Researcher: The target is pantetheine-phosphate adenylyltransferase from Bacillaceae: MKAIYPGSFDPITNGHIDIINRASEFFNEILVAGLVNSKKQYLFSTEERRQLIEQSFKDNKKVKVDTFEGLLVDYMKEHNYRAIIKGLRTVTD

The starting nanobody, numbered sequentially, is: QVQLQESGGGLVQPGGSLRLSCAASGTTFSLLNMGWYRQAPGKERELVASILSEDNFVYAESVEGRFTISRDNVKNTLYLQMNSLKPEDTAMYYCRDARTKSWGQGTQVTVSS

Predicted starting complex, target first:
């Protein structure tokens, strides 16, 4: 089973890396997918963000890295990803 | 050894809601590394949702935005809130502890008009 972890990763943090390592217990492949939004200012360029992610997982064969622009659901359908890792914190309820 | 007991399943109309519970007991227990799986007749068991950390979760794309996994550490209980239910959500739902590879007995969810 494959999962996608979408985010800006600007830059990737040790917190992100911990989550990806935990997700490895559930999945055979994890795609770390850098979002590209032309309306957003990033601290690092798209290529810099990609390289930082690659360096963080050079010894982990389960982890793949890509960047994409557009709708996540379309990307997932095209590449057969059916599970999403998401970080969400809400104060309510 | 961990023991898991699911409850809260039932028959519901499309668009309805259910909340599943998984009570965990045993000498060692962690609500992290736990998740909900489902199996429809003639299909393989598939992941529905899991908790990776306090702030990070996994959801199957087919349930994202409709289902919410949560936990109550005081009660040692994992929850699955299921909203906007569809006939394709009909399945036996199982709680799993990935650390011990333990499964519950399952609770049936049936979505039918």
């Amino acid at each position: 089973m494959k999962a996608i972890y979408p985010g800006s990763f600007d830059p990737i943090t040790n917190g992100h890396i911990d989550i990806i390592n935990r997700a490895s217990e559930f999945f055979n492949e994890i795609l770390v997918a850098g979002l590209v939004n032309s309306k957003k200012q990033y601290l690092f360029s798209t290529e810099e963000r990609r390289q930082l992610i690659e360096q963080s997982f050079k010894d982990n064969k389960k982890v793949k890295v890509d960047t994409f622009e557009g709708l996540l659901v379309d990307y997932m359908k095209e590449h057969n990803y059916r599970a999403i890792i998401k970080g969400l914190r809400t104060v309510t309820d | 050894q961990v023991q898991l007991q699911e409850s809260g399943g039932g028959l519901v109309q499309p668009g309805g809601s259910l909340r599943l519970s998984c009570a965990a007991s045993g000498t060692t227990f962690s609500l992290l590394n736990m998740g909900w799986y489902r199996q429809a007749p003639g299909k393989e068991r598939e992941l529905v949702a899991s908790i990776l950390s306090e702030d990070n979760f996994v959801y199957a794309e087919s349930v994202e935005g409709r289902f919410t996994i949560s936990r109550d550490n005081v009660k040692n209980t994992l929850y699955l809130q299921m909203n906007s239910l569809k006939p394709e959500d009909t399945a036996m739902y199982y709680c799993r502890d990935a650390r011990t590879k333990s499964w519950g007995q399952g609770t049936q969810v049936t979505v039918s008009s």

Modeller: All structures and binding outcomes here are model predictions rather than measurements.

Researcher: What does N33G, in the binder's CDR1, do?

Modeller: It is predicted to be deleterious. Asn33 only grazes the target's Glu25 and Phe26, yet with glycine the model cannot place the binder confidently. Such light contacts explain little; added backbone flexibility may be the cost.

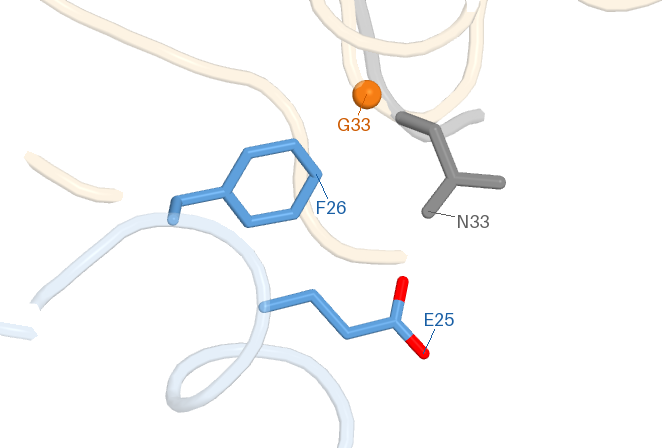
N33G beside target Glu25 and Phe26, with the old side chain gray, the new residue orange and target residues blue. These views use one predicted model apiece and draw its polar contacts as dashes; a bond that most other predictions lack is treated as absent in the text.

Researcher: And S50Y+L52Q+N56R, all in CDR2?

Modeller: Computed binding drops sharply, leaving no reliable pose. Originally Ser50 rests on target Phe26, Leu52 on Ala23, Phe26 and Ile85, and Asn56 on Ile19. Extra bulk or polarity could disrupt this hydrophobic patch, but the swaps cannot be separated.

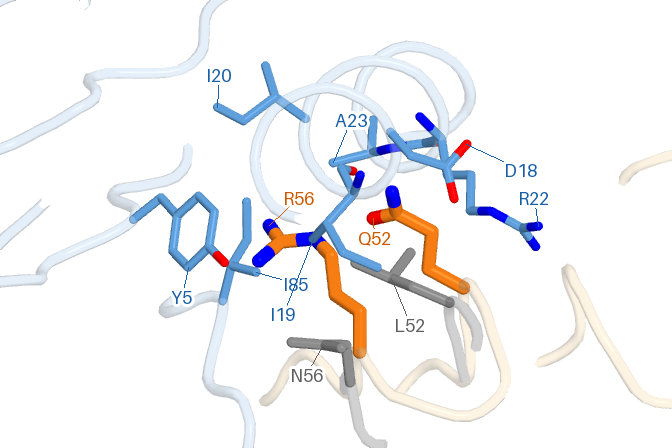
L52Q and N56R, overlaid on the earlier pose, near target Ile19, Ala23 and Ile85.

Researcher: What about the aromatic swaps L32F+N33F+F57W?

Modeller: The predicted effect is strongly negative, and the binder's placement becomes uncertain. Its Leu32 and Asn33 start at the interface's fringe, while Phe57 pairs its backbone with target Lys86. Crowding is plausible, without a clear culprit.

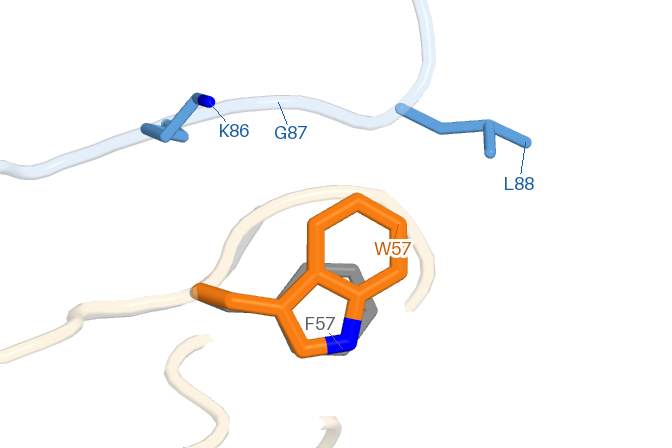
F57W beside target Lys86, Gly87 and Leu88.

Researcher: How does L32F+L52Q+F57I fare?

Modeller: This variant is far less likely to bind, by the model, which finds no convincing arrangement. Glutamine again replaces a leucine facing the target's nonpolar Ala23, Phe26 and Ile85, a possible mismatch, though either accompanying swap could contribute.

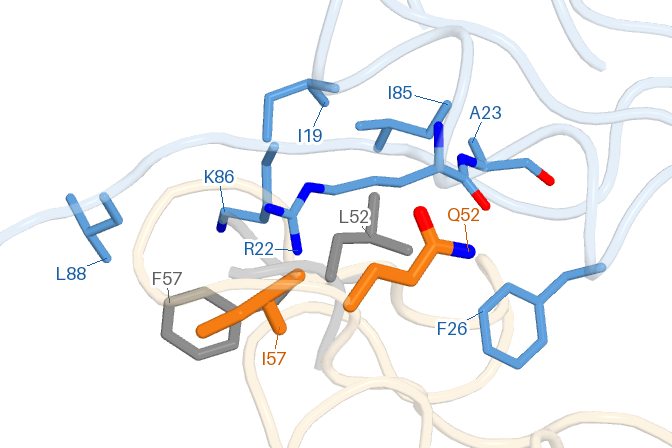
L52Q and F57I, overlaid on the earlier pose, near target Ala23, Phe26 and Lys86.

Researcher: L52W+V58I keeps both positions hydrophobic. What happens?

Modeller: The modelled interface deteriorates badly, with no dependable pose. In the starting design, Val58 lies against target Phe27 and Ile85, and Leu52 also touches Ile85. Larger side chains may overfill that shared space.

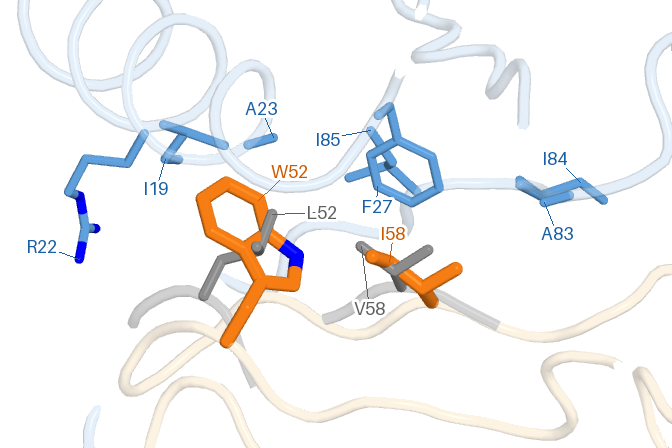
L52W and V58I near target Ala23, Phe27 and Ile85.

Researcher: What comes of L32Y+Y59D?

Modeller: Computed binding goes up, and this becomes the working design. Tyr32, like the leucine, merely brushes target Arg22. In CDR2, Asp59 keeps the backbone hydrogen bond to target Ile84 and adds packing and a salt bridge with Lys86. That charge pairing is the likelier explanation, though it is not isolated. Elsewhere, binder Asn33 and Leu52 gain packing on Arg22 and Ile19 respectively, while binder Glu61 loses contact with Met76 and Glu64 loses its bridge to Lys86.

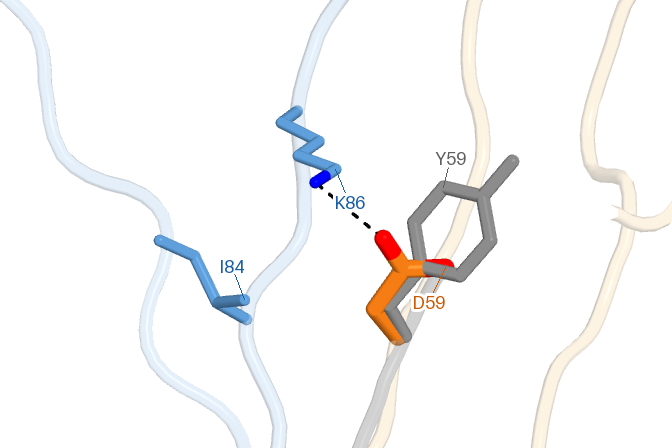
Y59D beside target Ile84 and Lys86.

Researcher: And F57W alone, on that background?

Modeller: It is predicted to be beneficial and joins the working design. Trp57 retains the backbone bond to target Lys86 and now lies against Lys86, Gly87 and Leu88. Its broader ring probably covers this strand's end better.

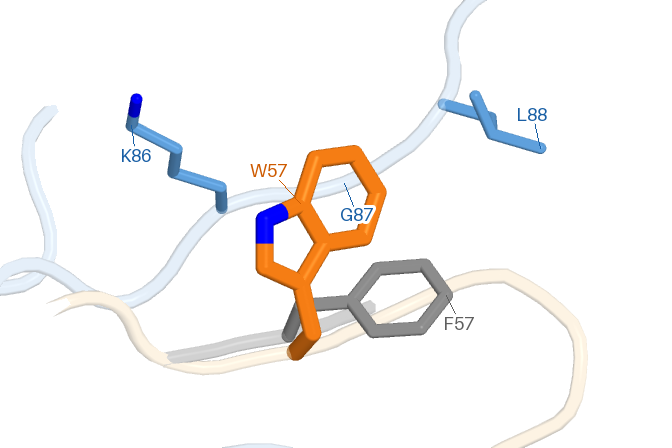
F57W with target Lys86, Gly87 and Leu88.

Researcher: What does adding a methyl group in CDR2 through S53T do?

Modeller: The prediction is neutral, so serine stays. Thr53 presses on target Arg22, which serine only skims, and binder Asn33 gains a hydrogen bond to that arginine. However, Leu52 loses its packing on target Ile19, so the changes may cancel.

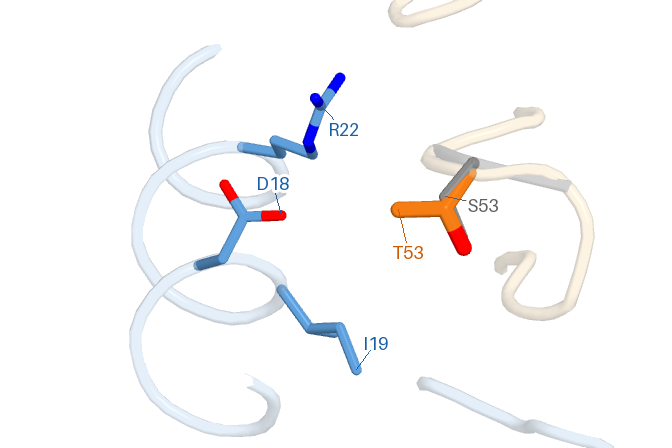
S53T near target Asp18, Ile19 and Arg22.

Researcher: How about D59R+R96K?

Modeller: Computed binding falls steeply. Arg59 keeps the backbone bond to target Ile84, but puts a positive charge beside Lys86 where the salt bridge was. Repulsion is a likely cause, although the CDR3 swap also removes a faint contact with target Glu25.

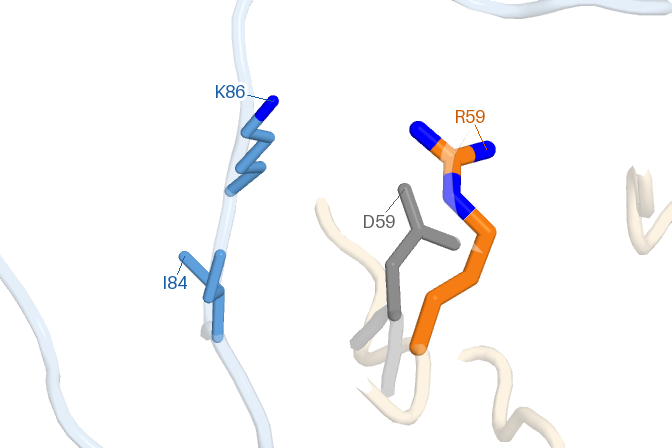
D59R beside target Ile84 and Lys86.

Researcher: And Y32K+D59N?

Modeller: This variant is predicted to be strongly deleterious. Asn59 resembles aspartate in shape and keeps the backbone bond, but loses the bridge and packing with target Lys86. That suggests the charge matters, though Lys32, grazing the target's positive Arg22, could share responsibility.

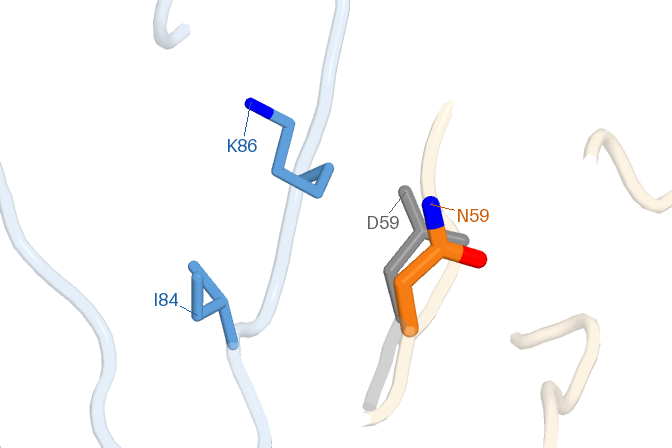
D59N beside target Ile84 and Lys86.

Researcher: What is the effect of N56E?

Modeller: The predicted effect is negative. Glu56 still touches target Ile19 but lacks asparagine's hydrogen bond to the Lys86 backbone, and binder Trp57 loses its packing on Leu88. The longer side chain may fit this corner poorly.

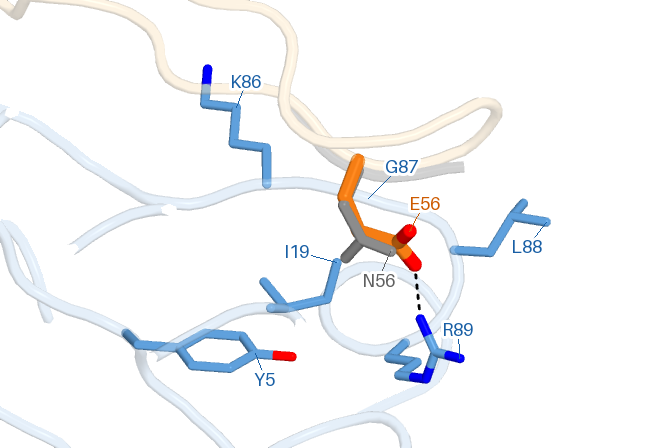
N56E near target Ile19, Lys86 and Leu88.

Researcher: What about L52Y by itself?

Modeller: Binding becomes much less likely, by the model, and no trustworthy pose remains. Leu52 nestles among Ile19, Arg22, Ala23 and Phe26 on the target's helix. A long, rigid tyrosine probably cannot fit there.

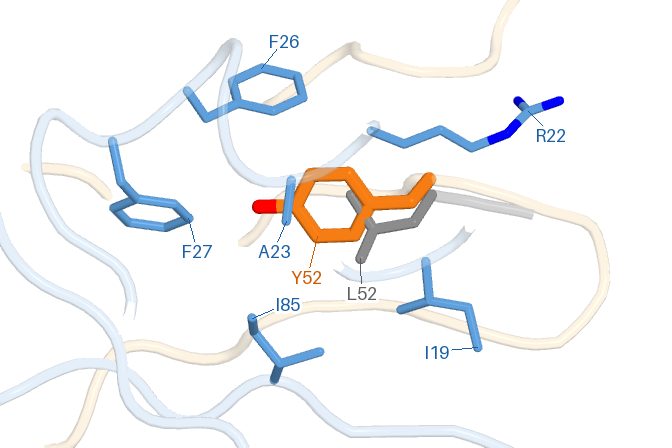
L52Y among target Ile19, Arg22, Ala23 and Phe26.

Researcher: And tyrosine further along CDR2, with V58Y?

Modeller: The modelled interface deteriorates. Tyr58 keeps target Phe27 and reaches Met1 and Ala83, but leaves Ile85. Binder Asp59 and Glu61 lose their backbone bonds to Ile84 and Arg82, suggesting that the ring pries the paired strands apart. New contacts from binder Tyr37 to Phe26 and Lys101 to Glu25 apparently cannot compensate.

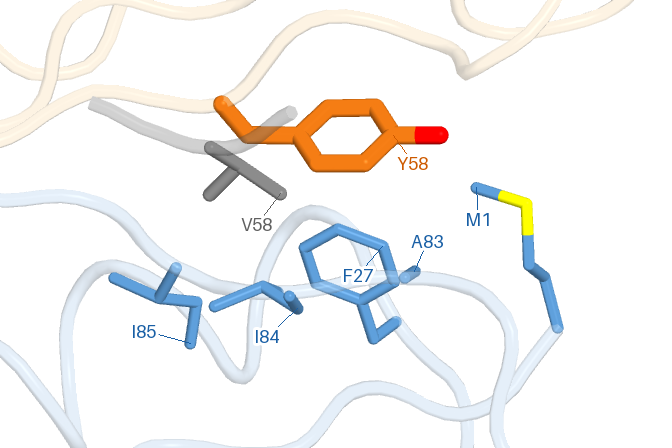
V58Y near target Met1, Phe27, Ala83 and Ile85.

Researcher: How does L52W+N56E+D59F come out?

Modeller: Computed binding goes far down, and the model cannot settle on a complex. The variant enlarges Leu52, repeats the unfavorable Glu56 and removes the acid facing target Lys86. Each could contribute.

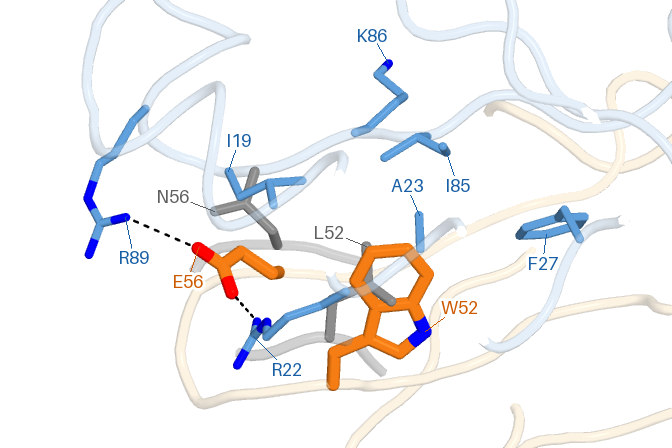
L52W and N56E near target Ile19, Ala23 and Lys86.

Researcher: What happens with G35D+D55N?

Modeller: The predicted effect is severely negative, with the pose left unresolved. In CDR1, Gly35 lightly touches target Phe26, where a charged side chain may be unwelcome. In CDR2, Asp55 contacts target Leu88 through packing and a backbone bond. Either swap could be responsible.

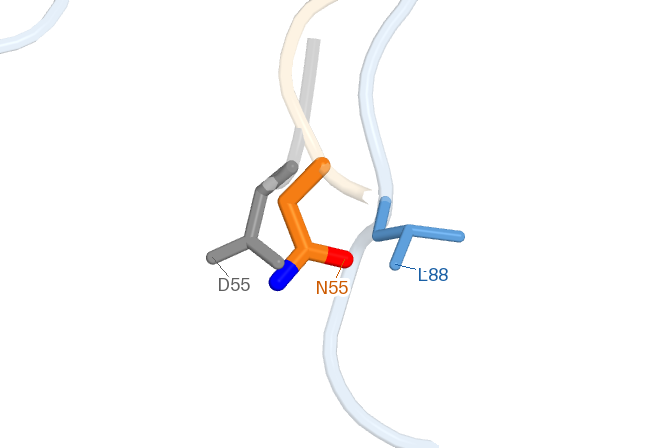
D55N, overlaid on the earlier pose, beside target Leu88.

Researcher: And F29N+L31G+S53T?

Modeller: The modelled interface improves, and all three enter the working design. As before, Thr53 packs against target Arg22, Asn33 hydrogen-bonds to it, and Leu52 leaves Ile19. Since S53T alone is neutral, the CDR1 swaps seem to matter, perhaps together with it. Neither position steadily touches the target before or after, so contacts do not explain the gain.

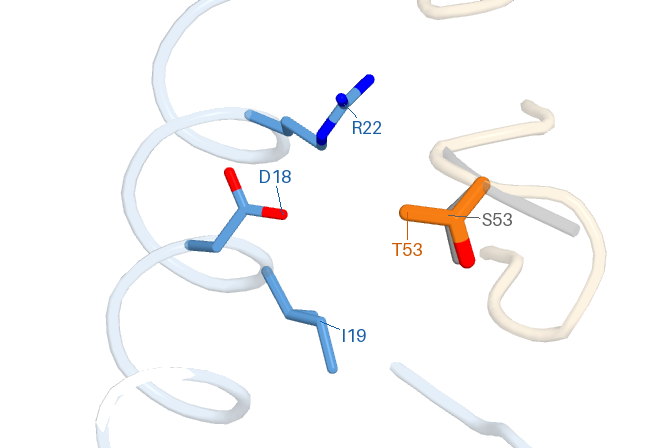
S53T with target Asp18, Ile19 and Arg22.

Researcher: What does W57Q do?

Modeller: Computed binding goes down. Gln57 keeps the backbone bond but trades packing on target Lys86 and Gly87 for Leu88. Binder Asn56 and Glu64 lose their holds on Lys86, although Asp59 gains packing there. The tryptophan ring may help organize this cluster.

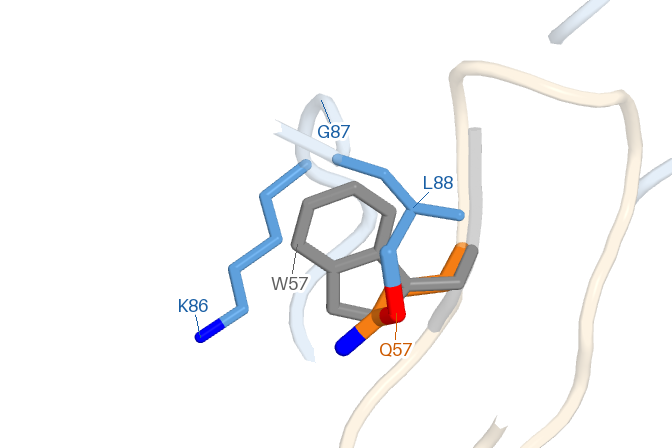
W57Q beside target Lys86, Gly87 and Leu88.

Researcher: What about restoring starting residues with T53S+W57F+D59Y?

Modeller: That is predicted to be deleterious. Ser53 loses the packing on target Arg22, Phe57 rests on Leu88 instead of Lys86 and Gly87, and Tyr59 touches Lys86 without a salt bridge. Backbone pairing at 57 and 59 survives, pointing to the side chains collectively.

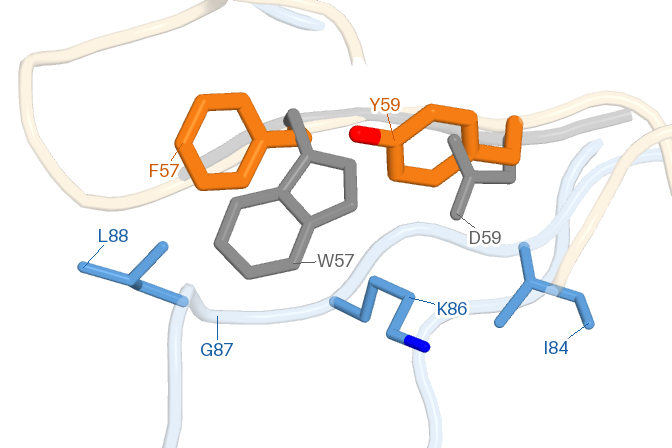
W57F and D59Y near target Ile84, Lys86, Gly87 and Leu88.

Researcher: And N56D?

Modeller: Computed binding is essentially unchanged, so asparagine stays. Asp56 still contacts target Ile19 but loses the bond to the Lys86 backbone, while binder Glu61 gains a salt bridge with Arg82. That hydrogen bond thus seems dispensable, and glutamate's drawback may be length more than charge.

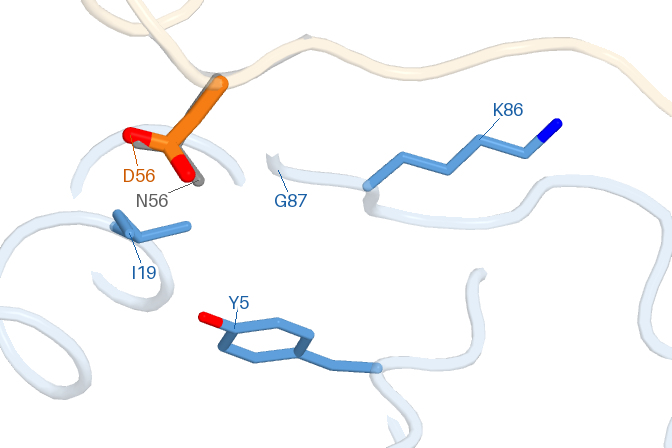
N56D near target Tyr5, Ile19 and Lys86.

Researcher: Which design is best overall?

Modeller: The one carrying F29N+L31G+L32Y+S53T+F57W+Y59D. Its predicted binding is far better than the starting design's, with moderate confidence in the interface: QVQLQESGGGLVQPGGSLRLSCAASGTTNSGYNMGWYRQAPGKERELVASILTEDNWVDAESVEGRFTISRDNVKNTLYLQMNSLKPEDTAMYYCRDARTKSWGQGTQVTVSS

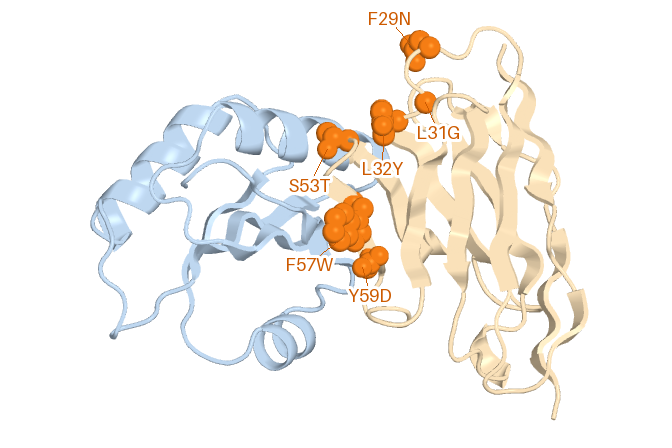
The final complex, with the target pale blue, the binder pale orange and side chains differing from the start as orange spheres.

Researcher: What does this target want from a binder?

Modeller: The predictions favor backbone pairing from binder positions 55, 57, 59 and 61 to target Leu88, Lys86, Ile84 and Arg82. Around Lys86, they prefer a broad ring at 57 and, judging from combined swaps, an acid at 59, with framework Glu64 supplying another salt bridge.

Against target Ala23, Phe26, Phe27 and Ile85, they favor the modest aliphatic side chains of Leu52 and Val58. Position 56 suits a short asparagine or aspartate, while Asn33 and Thr53 engage target Arg22, though threonine alone brings no predicted gain. They disfavor large rings at 52 or 58, glycine at 33, glutamate at 56, glutamine at 57 and probably a positive charge facing Lys86.